# Designing a minibinder for a Wohlfahrtiimonas LysM domain-containing protein

The starting design is an 85-residue minibinder that lays its first helix across a LysM domain-containing protein from Wohlfahrtiimonas. All structures and binding outcomes described here are computed predictions, not laboratory measurements.

Target sequence: MRTTLIVPFMLVIAACSSHGVYTVRPGDSLNSIANRYNLSVAELSRMNHISNPDHIRVGQQLKIRGGAKVRDSRAVASTSSSTYKPNKTTSVADHTIKAPSTYNNQPIPKMGGWHKPTQGKVVRSFNPNLPGHKGIQIAGNLNQPVTSANNGQVVYAGVGSGGFGQLVIIKHSNSVYTAYGYLSSISVREGERVKSGQQIGTMGKSSEGRNILHFEIRVNGSPINPTRYVNF

Starting binder sequence: MRKILQAYFKNAEVGEAYLNIVIDNVIDKHGLDKLNVKIERTELEDSYRYDIFILEIEDDEEFNEILNSFIGFLPKDVVYSIKDQ

Predicted starting complex, target first:
């Protein structure tokens, strides 16, 4: 007797369940589900023909297709949760942030002690008018050392989503920060003090597969041309 | 009816430094001349909640694409939520 494959039967079932359906869990609200899938309550209600959005039941299946792009494990519960008691609210700033229309030549603090962060040639120069040119890119070898460009304190060391790969951010003063993107390894932690020329990681690959370091210097949040501080 | 992105950072210096980088990357990804963003920081017991308001985007689909890009540029260890307004 030949063994009969059940795979075609199972594929039919799997195809039906892959159309973006969410099963309501205990503690869910329509609002919490809408937020999780980047939908409005109105959109989610319309998609599911819900006339009373306050009444959904555990085990109810909701159509979520067309709203959510990605289910992100970083998402939290409902925005209406009162798990936190705020100590104080401070307005950080009102920002109208726009791409610079031309070369940005703002004043910068005088600072010494700068060191190029890695060996190699600059293959992408700073140009605030071009996408991906908010710093420089230095080509080199995979896993070659990347060092802190000045004395400072590590304020971020982790995996950046979206286009940074592994990322280190170092504070050098109240206004001056450096960022080191596309690292293949990180050898420092948040809160660690570092010296100019101290190794902080190794060179990795860009999203395009090139062996590069993406290096930014920011003054008061704004990117500047790194050649204003560092001689490459 | 615009959604608010709430991002939770353990360190306010990290939050402010990182969010400026995110805004520039969102502008670049979408080919924008500008992006109007209002950011309010609330100090909590063990973190800082950044309420991020993406302003002056009239088209719903464009708004959602920009919001999703903003989320995509957040650090993987940053917790976030989305609030209706």
């Amino acid at each position: 007797m030949r063994t009969t494959l059940i795979v075609p039967f199972m594929l039919v079932i799997a195809a039906c369940s892959s159309h973006g359906v969410y099963t309501v869990r205990p503690g869910d609200s329509l609002n919490s589900i809408a937020n999780r899938y980047n939908l409005s309550v109105a959109e989610l209600s319309r998609m599911n023909h819900i006339s009373n959005p306050d009444h959904i039941r555990v085990g109810q299946q909701l159509k979520i297709r067309g709203g959510a792009k990605v289910r992100d494990s970083r998402a939290v519960a409902s925005t209406s949760s009162s798990t936190y008691k705020p100590n104080k609210t401070t307005s950080v700033a009102d920002h109208t942030i726009k791409a610079p229309s031309t070369y940005n030549n703002q004043p910068i603090p005088k600072m010494g002690g700068w060191h190029k962060p890695t060996q190699g040639k600059v293959v992408r120069s700073f140009n605030p008018n071009l996408p991906g040119h908010k710093g420089i890119q230095i080509a080199g070898n995979l896993n070659q050392p990347v060092t802190s460009a000045n004395n400072g304190q590590v304020v971020y060391a982790g995996v950046g989503s979206g286009g940074f790969g592994q990322l280190v951010i170092i504070k050098h003063s109240n206004s001056v920060y450096t960022a080191y993107g596309y690292l293949s390894s990180i050898s420092v932690r948040e809160g660690e003090r570092v010296k100019s020329g101290q190794q902080i990681g190794t060179m990795g690959k860009s999203s395009e597969g090139r062996n590069i370091l993406h290096f930014e210097i920011r003054v008061n949040g704004s990117p500047i041309n790194p050649t204003r501080y560092v001689n490459f | 009816m615009r959604k608010i992105l709430q991002a939770y950072f353990k360190n306010a210096e990290v939050g402010e430094a990182y969010l400026n980088i995110v805004i520039d990357n969102v502008i670049d990804k979408h080919g924008l001349d500008k992006l109007n963003v209002k950011i309010e920081r609330t100090e909590l017991e063990d973190s800082y909640r950044y309420d991020i308001f993406i302003l002056e985007i009239e088209d719903d689909e464009e708004f959602n694409e920009i919001l999703n890009s903003f989320i995509g540029f957040l650090p993987k260890d940053v917790v976030y939520s989305i609030k209706d307004q």

Along this helix, the binder's Val14, Ala17, Tyr18 and Ile21 meet a largely hydrophobic target surface that includes Val155, Tyr156, Phe164, Leu167 and Tyr177. The binder's Glu13, Asp24 and Asp28 form salt bridges with target Lys171, Arg218 and Lys134, respectively. Mutations always refer to the binder, and each variant is compared with the baseline, the best design up to that point.

## L32I, L35K, R41D and Y80H

The variant with L32I, L35K, R41D and Y80H comes out about level in the prediction. Loop position 32 has no stable contact before or after, while strand positions 35 and 41 lose only glancing ones. His80 gives up the backbone hydrogen bonds from Tyr80 to target Arg74 and Val76. The binder adopts a different pose, which may compensate, and the baseline stays.

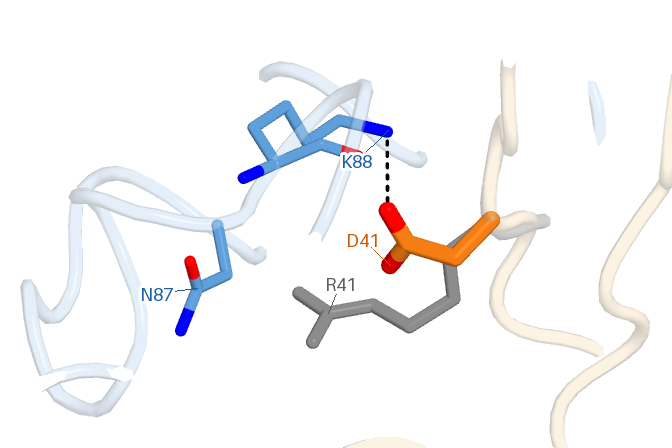
R41D near target Asn87 and Lys88, with the old binder overlaid on the new pose, the old side chain gray, the new one orange and target residues blue. Here and below, any dashes link polar atoms that lie close in one sampled model; the text goes by what most predictions agree on, which may be fewer bonds.

## I21L and V79P

Together, I21L and V79P are predicted to improve binding. In the first helix, Leu21 keeps the packing against target Phe164 and Arg218 and also reaches Ile169, as does the binder's Ala17 in the shifted pose. Loop residue 79 only grazes the target either way. Leucine, which branches farther from the backbone than isoleucine, may fit this hydrophobic patch better, although the mutations are not tested separately. Both enter the baseline.

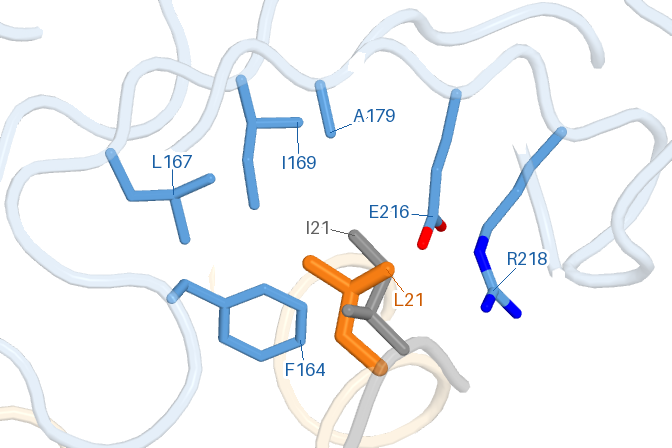
I21L among target Phe164, Leu167, Ile169 and Arg218.

## Y18E and E65K

Y18E with E65K is predicted to impair binding greatly, and no reliable pose emerges. Tyr18 had rested on target Tyr156 and Leu167, whereas Glu65, in the second helix, had no stable contact. Replacing an aromatic ring with a charge on a hydrophobic surface is the likelier cause. Neither mutation is kept.

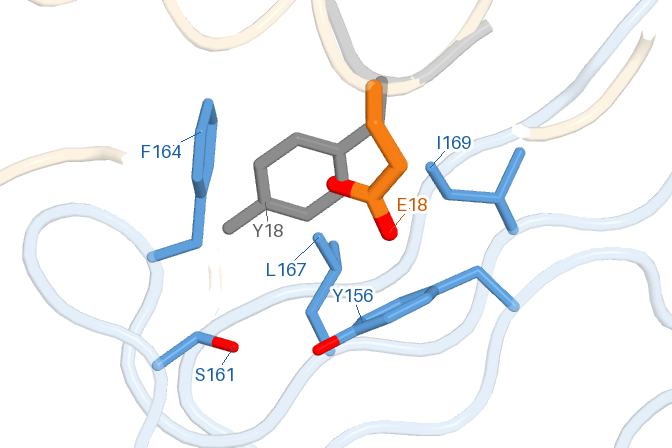
Y18E, overlaid on the earlier pose, near target Tyr156, Phe164 and Leu167.

## E13T, L21I, D24A and E65D

The combination of E13T, L21I, D24A and E65D falls far behind in the prediction. Thr13 and Ala24 cannot make the salt bridges to target Lys171 and Arg218, and as the binder shifts, its Asp28 loses target Lys134 too. Ile21 leaves its patch for target His214, while position 65 stays out of contact. Losing charge pairs and packing together plausibly dislodges the helix. The baseline stands.

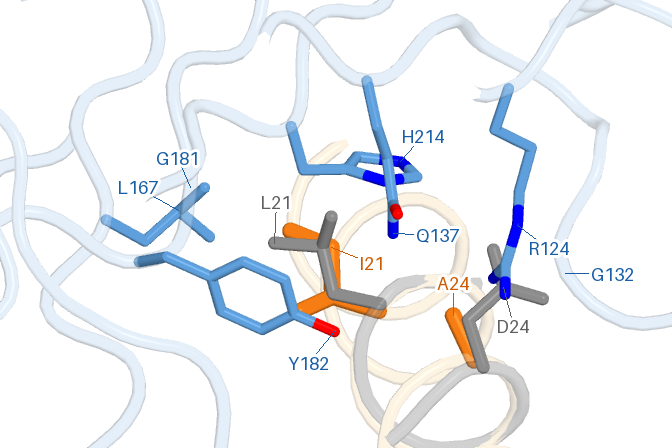
L21I and D24A, with the old binder overlaid on the new pose, near target Gly132, Leu167 and His214.

## Q6R, E13D, E45R and N64D

Q6R, E13D, E45R and N64D leave predicted binding about the same. The shorter Asp13 retains the salt bridge to target Lys171, packs against Val155 and hydrogen bonds to Tyr177, so either acid appears workable here. The other positions have little or no target contact. The variant is not adopted.

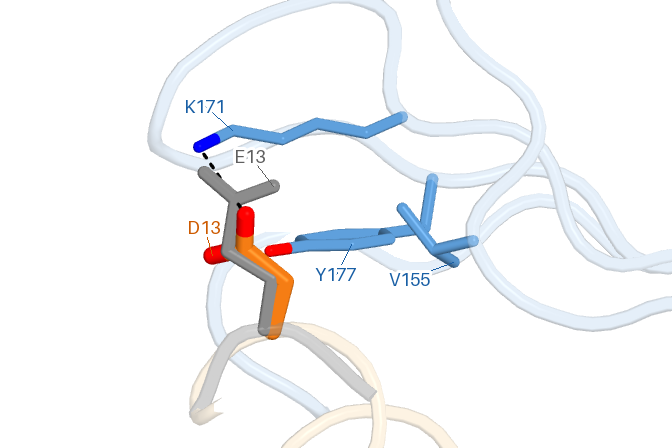
E13D beside target Val155, Lys171 and Tyr177, with the old binder overlaid on the new pose.

## V14S and N68D

With V14S and N68D, the design comes out ahead in the prediction. Ser14 stays against target Tyr156 but releases Val155, and position 68 in the second helix loses a faint contact. Nearby packing grows: the binder's Glu13 reaches target Val155, Tyr18 reaches Ile169, and Leu21 reaches Leu167. A smaller residue at 14 may let the helix settle closer, though Asp68 could also contribute. Both mutations are carried forward.

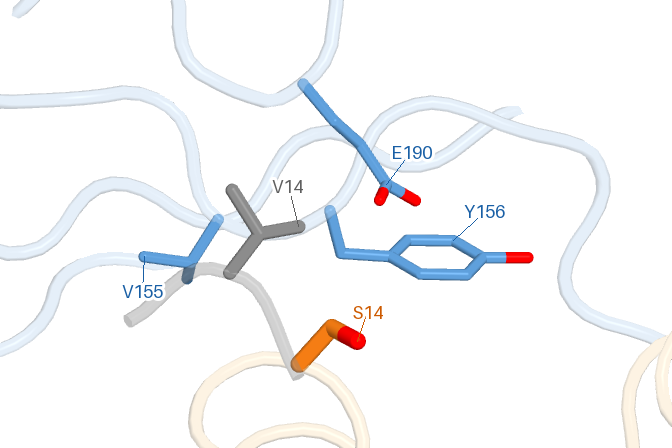
V14S near target Val155, Tyr156 and Glu190.

## E13D, N25F, K29L and N36V

The set E13D, N25F, K29L and N36V is predicted to improve binding. Asp13 preserves the bridge to target Lys171. Phe25 covers target Gly162 as well as Phe164, Leu29 gains packing on target Arg25, and Val36, in the second strand, turns a light touch on target Ile97 into packing.

The pose shifts, bringing the binder's Asp24 against target Tyr103 and its Lys34 against Ile97, while Tyr18 and Leu21 give up some contacts. The added nonpolar surface probably helps, but no single mutation can take the credit. All four join the baseline.

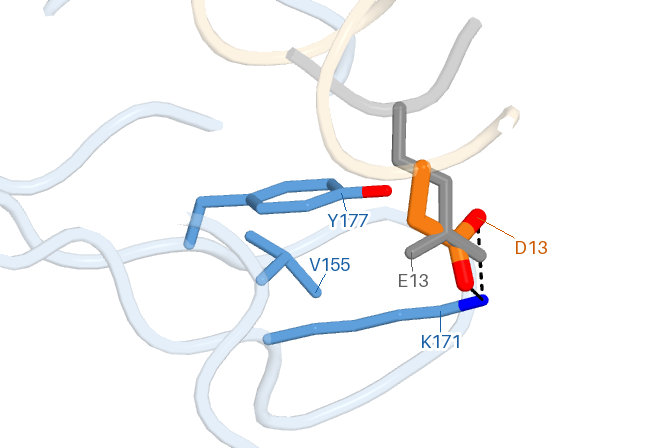
E13D beside target Val155, Lys171 and Tyr177.

## L21S and F25M

L21S paired with F25M comes out far behind in the prediction. Ser21 still touches target Phe164 but loses Ile169 and Arg218, and Met25 loses target Gly162. Small, polar serine probably leaves the hydrophobic patch underfilled. Both mutations are dropped.

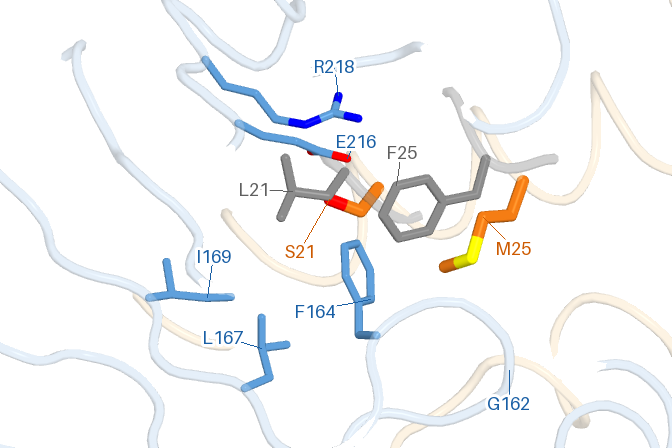
L21S and F25M near target Gly162, Phe164, Ile169 and Arg218.

## A17R, I27F, E43N and D68P

A17R, I27F, E43N and D68P together are predicted to impair binding severely, leaving no dependable pose. Ala17 had fitted against target Ile169 and Tyr177, Ile27 against Lys98 and Pro100, and Glu43 had paired with Lys85. Arginine may be too bulky at 17, phenylalanine may crowd 27, and Asn43 lacks the charge. Proline could also disturb the second helix, although Asp68 had no stable contact. These possibilities cannot be separated, and the baseline remains.

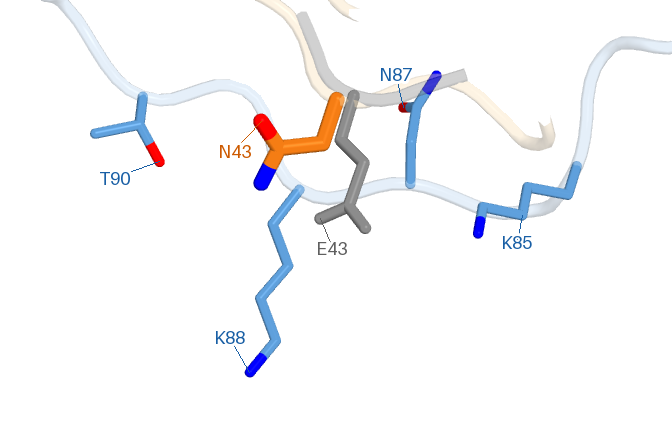
E43N, overlaid on the earlier pose, near target Lys85, Asn87 and Lys88.

## K3R and F25M

Predicted binding is essentially unchanged by K3R and F25M. Position 3, in the first strand, makes no stable contact, and Met25 keeps target Phe164 while losing Gly162. Methionine thus seems an adequate hydrophobic substitute, which points to L21S as the main liability in the earlier pairing with F25M. The baseline keeps Lys3 and Phe25.

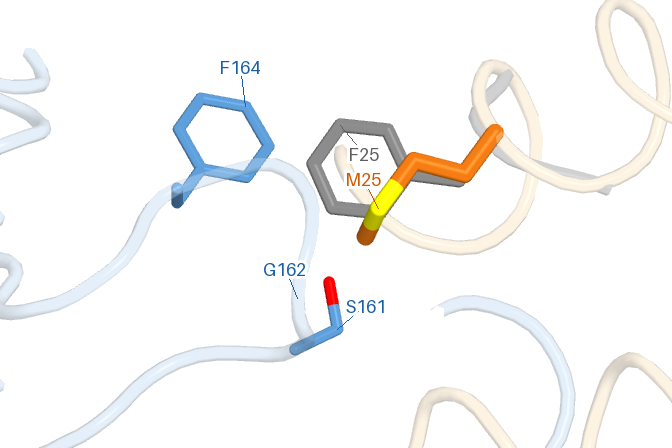
F25M beside target Ser161, Gly162 and Phe164.

## D28R, L29W, E43Q and E45Q

The variant carrying D28R, L29W, E43Q and E45Q trails far behind in the prediction. Arg28 loses the salt bridge to target Lys134 and the hydrogen bond to the Gly132 backbone. Trp29 loses target Arg25, Gln43 loses the bridge to target Lys85, and loop position 45 loses only marginal contacts. Placing a positive charge where an acid met lysine is probably especially costly. None is retained.

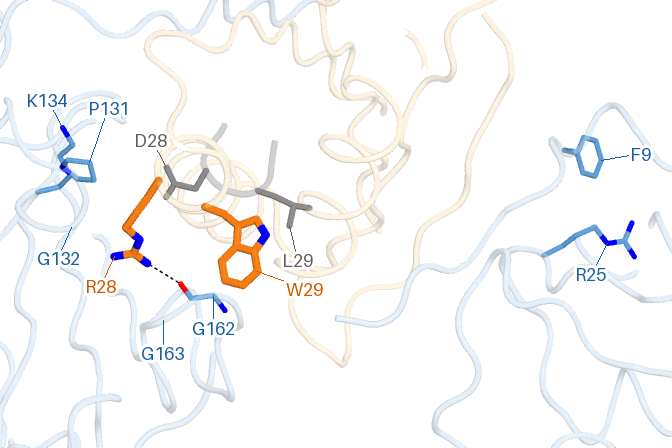
D28R and L29W near target Arg25, Pro131, Gly132 and Lys134.

## L21I, K34D, E43A and D84V

L21I, K34D, E43A and D84V are jointly predicted to impair binding. Ile21 loses target Phe164, Asp34 merely brushes the target where Lys34 packed on Ile97 and Ala99, and Ala43 cannot pair with target Lys85. Position 84 remains out of contact. Any of these losses could contribute, and the baseline is unchanged.

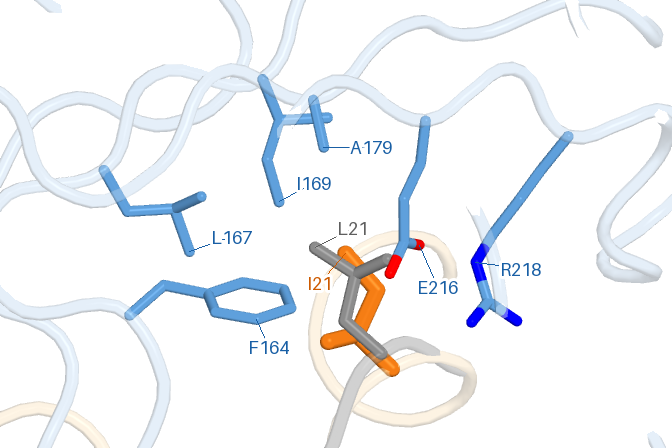
L21I among target Phe164, Ile169 and Arg218.

## V37A and T42D

V37A with T42D comes out behind in the prediction. Both lie in the second strand, which pairs with the target backbone. Position 37 loses its backbone hydrogen bond to target Thr96, position 42 loosens from target Asn87, and the binder's Ile39 loses its backbone bond to target Val92. Valine and threonine favor strands more than alanine and aspartate do, so the pairing may be fraying. The variant is set aside.

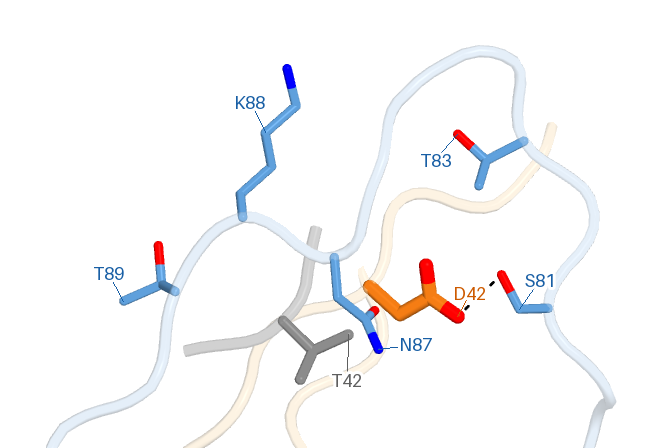
T42D near target Ser81, Asn87 and Lys88.

## K3Y and D28S

K3Y and D28S are predicted to impair binding substantially. Tyr3, like Lys3, makes no stable contact. Ser28 still touches target Pro131 but loses Phe9, the Gly132 hydrogen bond and the Lys134 salt bridge, and the binder shifts. Alongside the D28R variant, this suggests that the acid anchors this end of the helix. Neither mutation is kept.

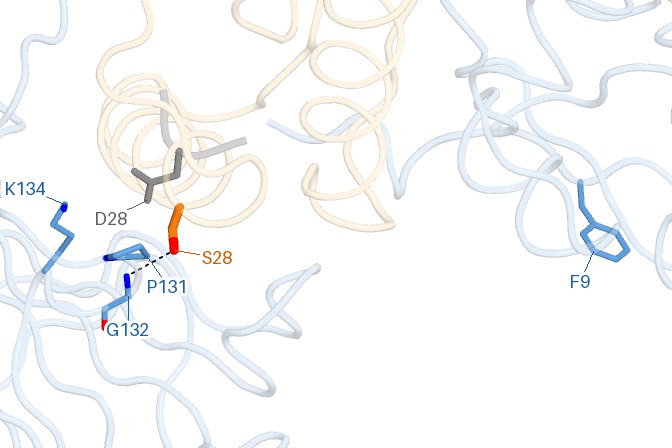
D28S near target Phe9, Pro131, Gly132 and Lys134.

## D13E and E43A

The prediction puts D13E with E43A behind the baseline. Glu13 makes the same contacts as aspartate, but Ala43 forfeits the bridge to target Lys85, and the binder's Ile39 and Arg41 lose backbone bonds to target Val92 and Thr90. Glu43 may help hold the strand in place, though a cost from D13E cannot be excluded. The baseline stays.

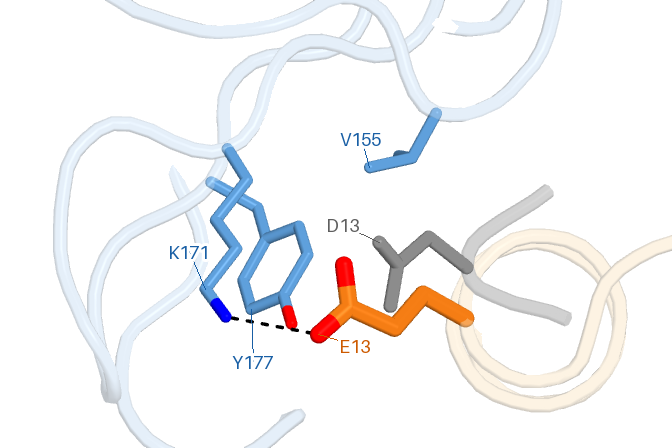
D13E beside target Val155, Lys171 and Tyr177.

## D13E and L21I

D13E combined with L21I comes out far behind in the prediction. The pose shifts, yet both residues keep their target partners, so the contacts do not explain the drop. The result is consistent with a preference for leucine's shape at 21, without isolating it. Both mutations are discarded.

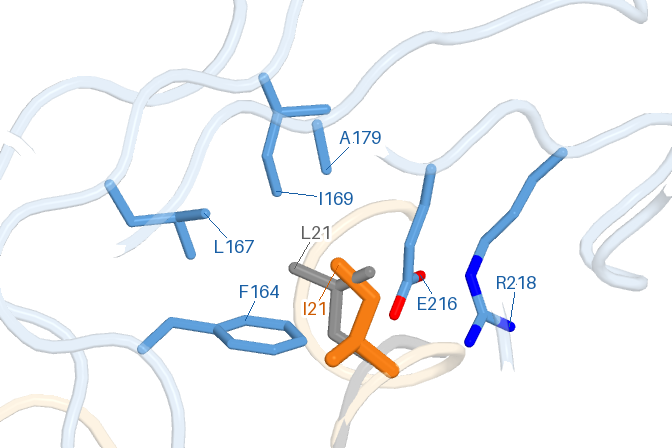
L21I among target Phe164, Leu167, Ile169 and Arg218.

## L21F, L35F, F73V and K76Y

L21F, L35F, F73V and K76Y together are predicted to impair binding sharply. Phe21 additionally reaches target Ala179 and Glu216, and Tyr76, in a loop, gains target Arg25. However, position 35 loses its backbone bond to target Lys98, Val73 in the second helix loses target Gly162, and the binder's Asp24 parts from target Tyr103. The larger ring at 21 may displace the helix even as it adds contacts. The baseline is retained.

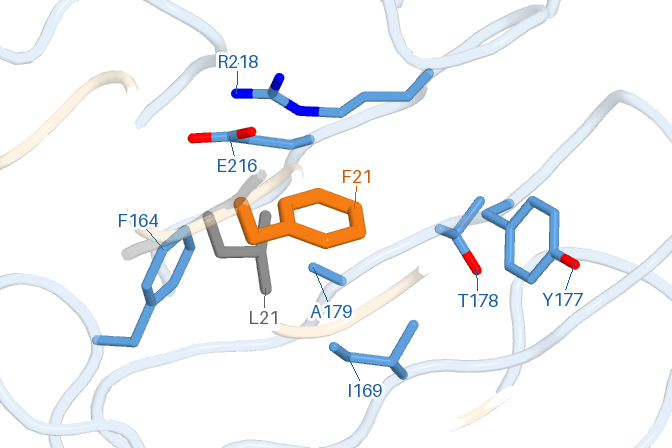
L21F among target Phe164, Ile169, Ala179, Glu216 and Arg218.

## The final design and what the target wants

The best design carries E13D, V14S, I21L, N25F, K29L, N36V, N68D and V79P. It comes out far ahead of the start in the prediction, with a confidently modelled interface.

Final binder sequence: MRKILQAYFKNADSGEAYLNLVIDFVIDLHGLDKLVVKIERTELEDSYRYDIFILEIEDDEEFNEILDSFIGFLPKDVPYSIKDQ

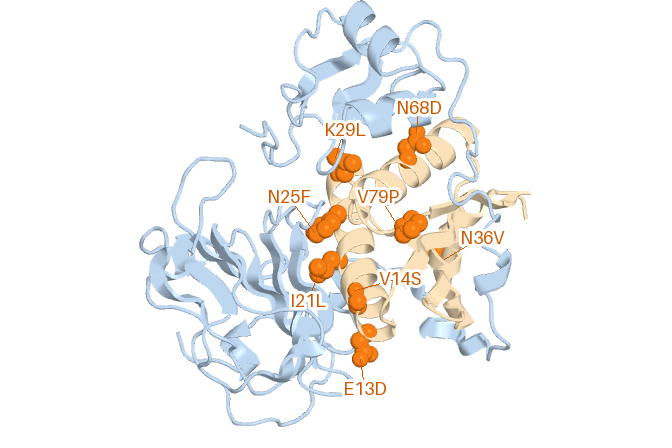
The final complex, with the target pale blue, the binder pale orange and side chains that differ from the start shown as orange spheres.

The predictions favor a helix with a closely fitted hydrophobic face: leucine at 21 against target Phe164, Ile169 and Arg218, tyrosine at 18 against target Tyr156 and Leu167, and phenylalanine or methionine at 25. Small residues suit positions 14 and 17, with Ser14 hydrogen bonding to the target's Val155 backbone in the final model.

Around this face, they favor acids at binder positions 13, 24 and 28, paired with target Lys171, Arg218 and Lys134. A second site pairs the backbone of binder residues 35 to 41 with the target between Thr90 and Lys98. It appears to benefit from strand-forming residues such as Val36, Val37 and Thr42, with Glu43 meeting target Lys85.

Since every variant combines mutations, these preferences remain inferences. The predictions argue against adding charge at 17 or 18, replacing Leu21 with a smaller, bulkier or β-branched residue, removing the salt-bridging acids, especially Asp28, and weakening the paired strand.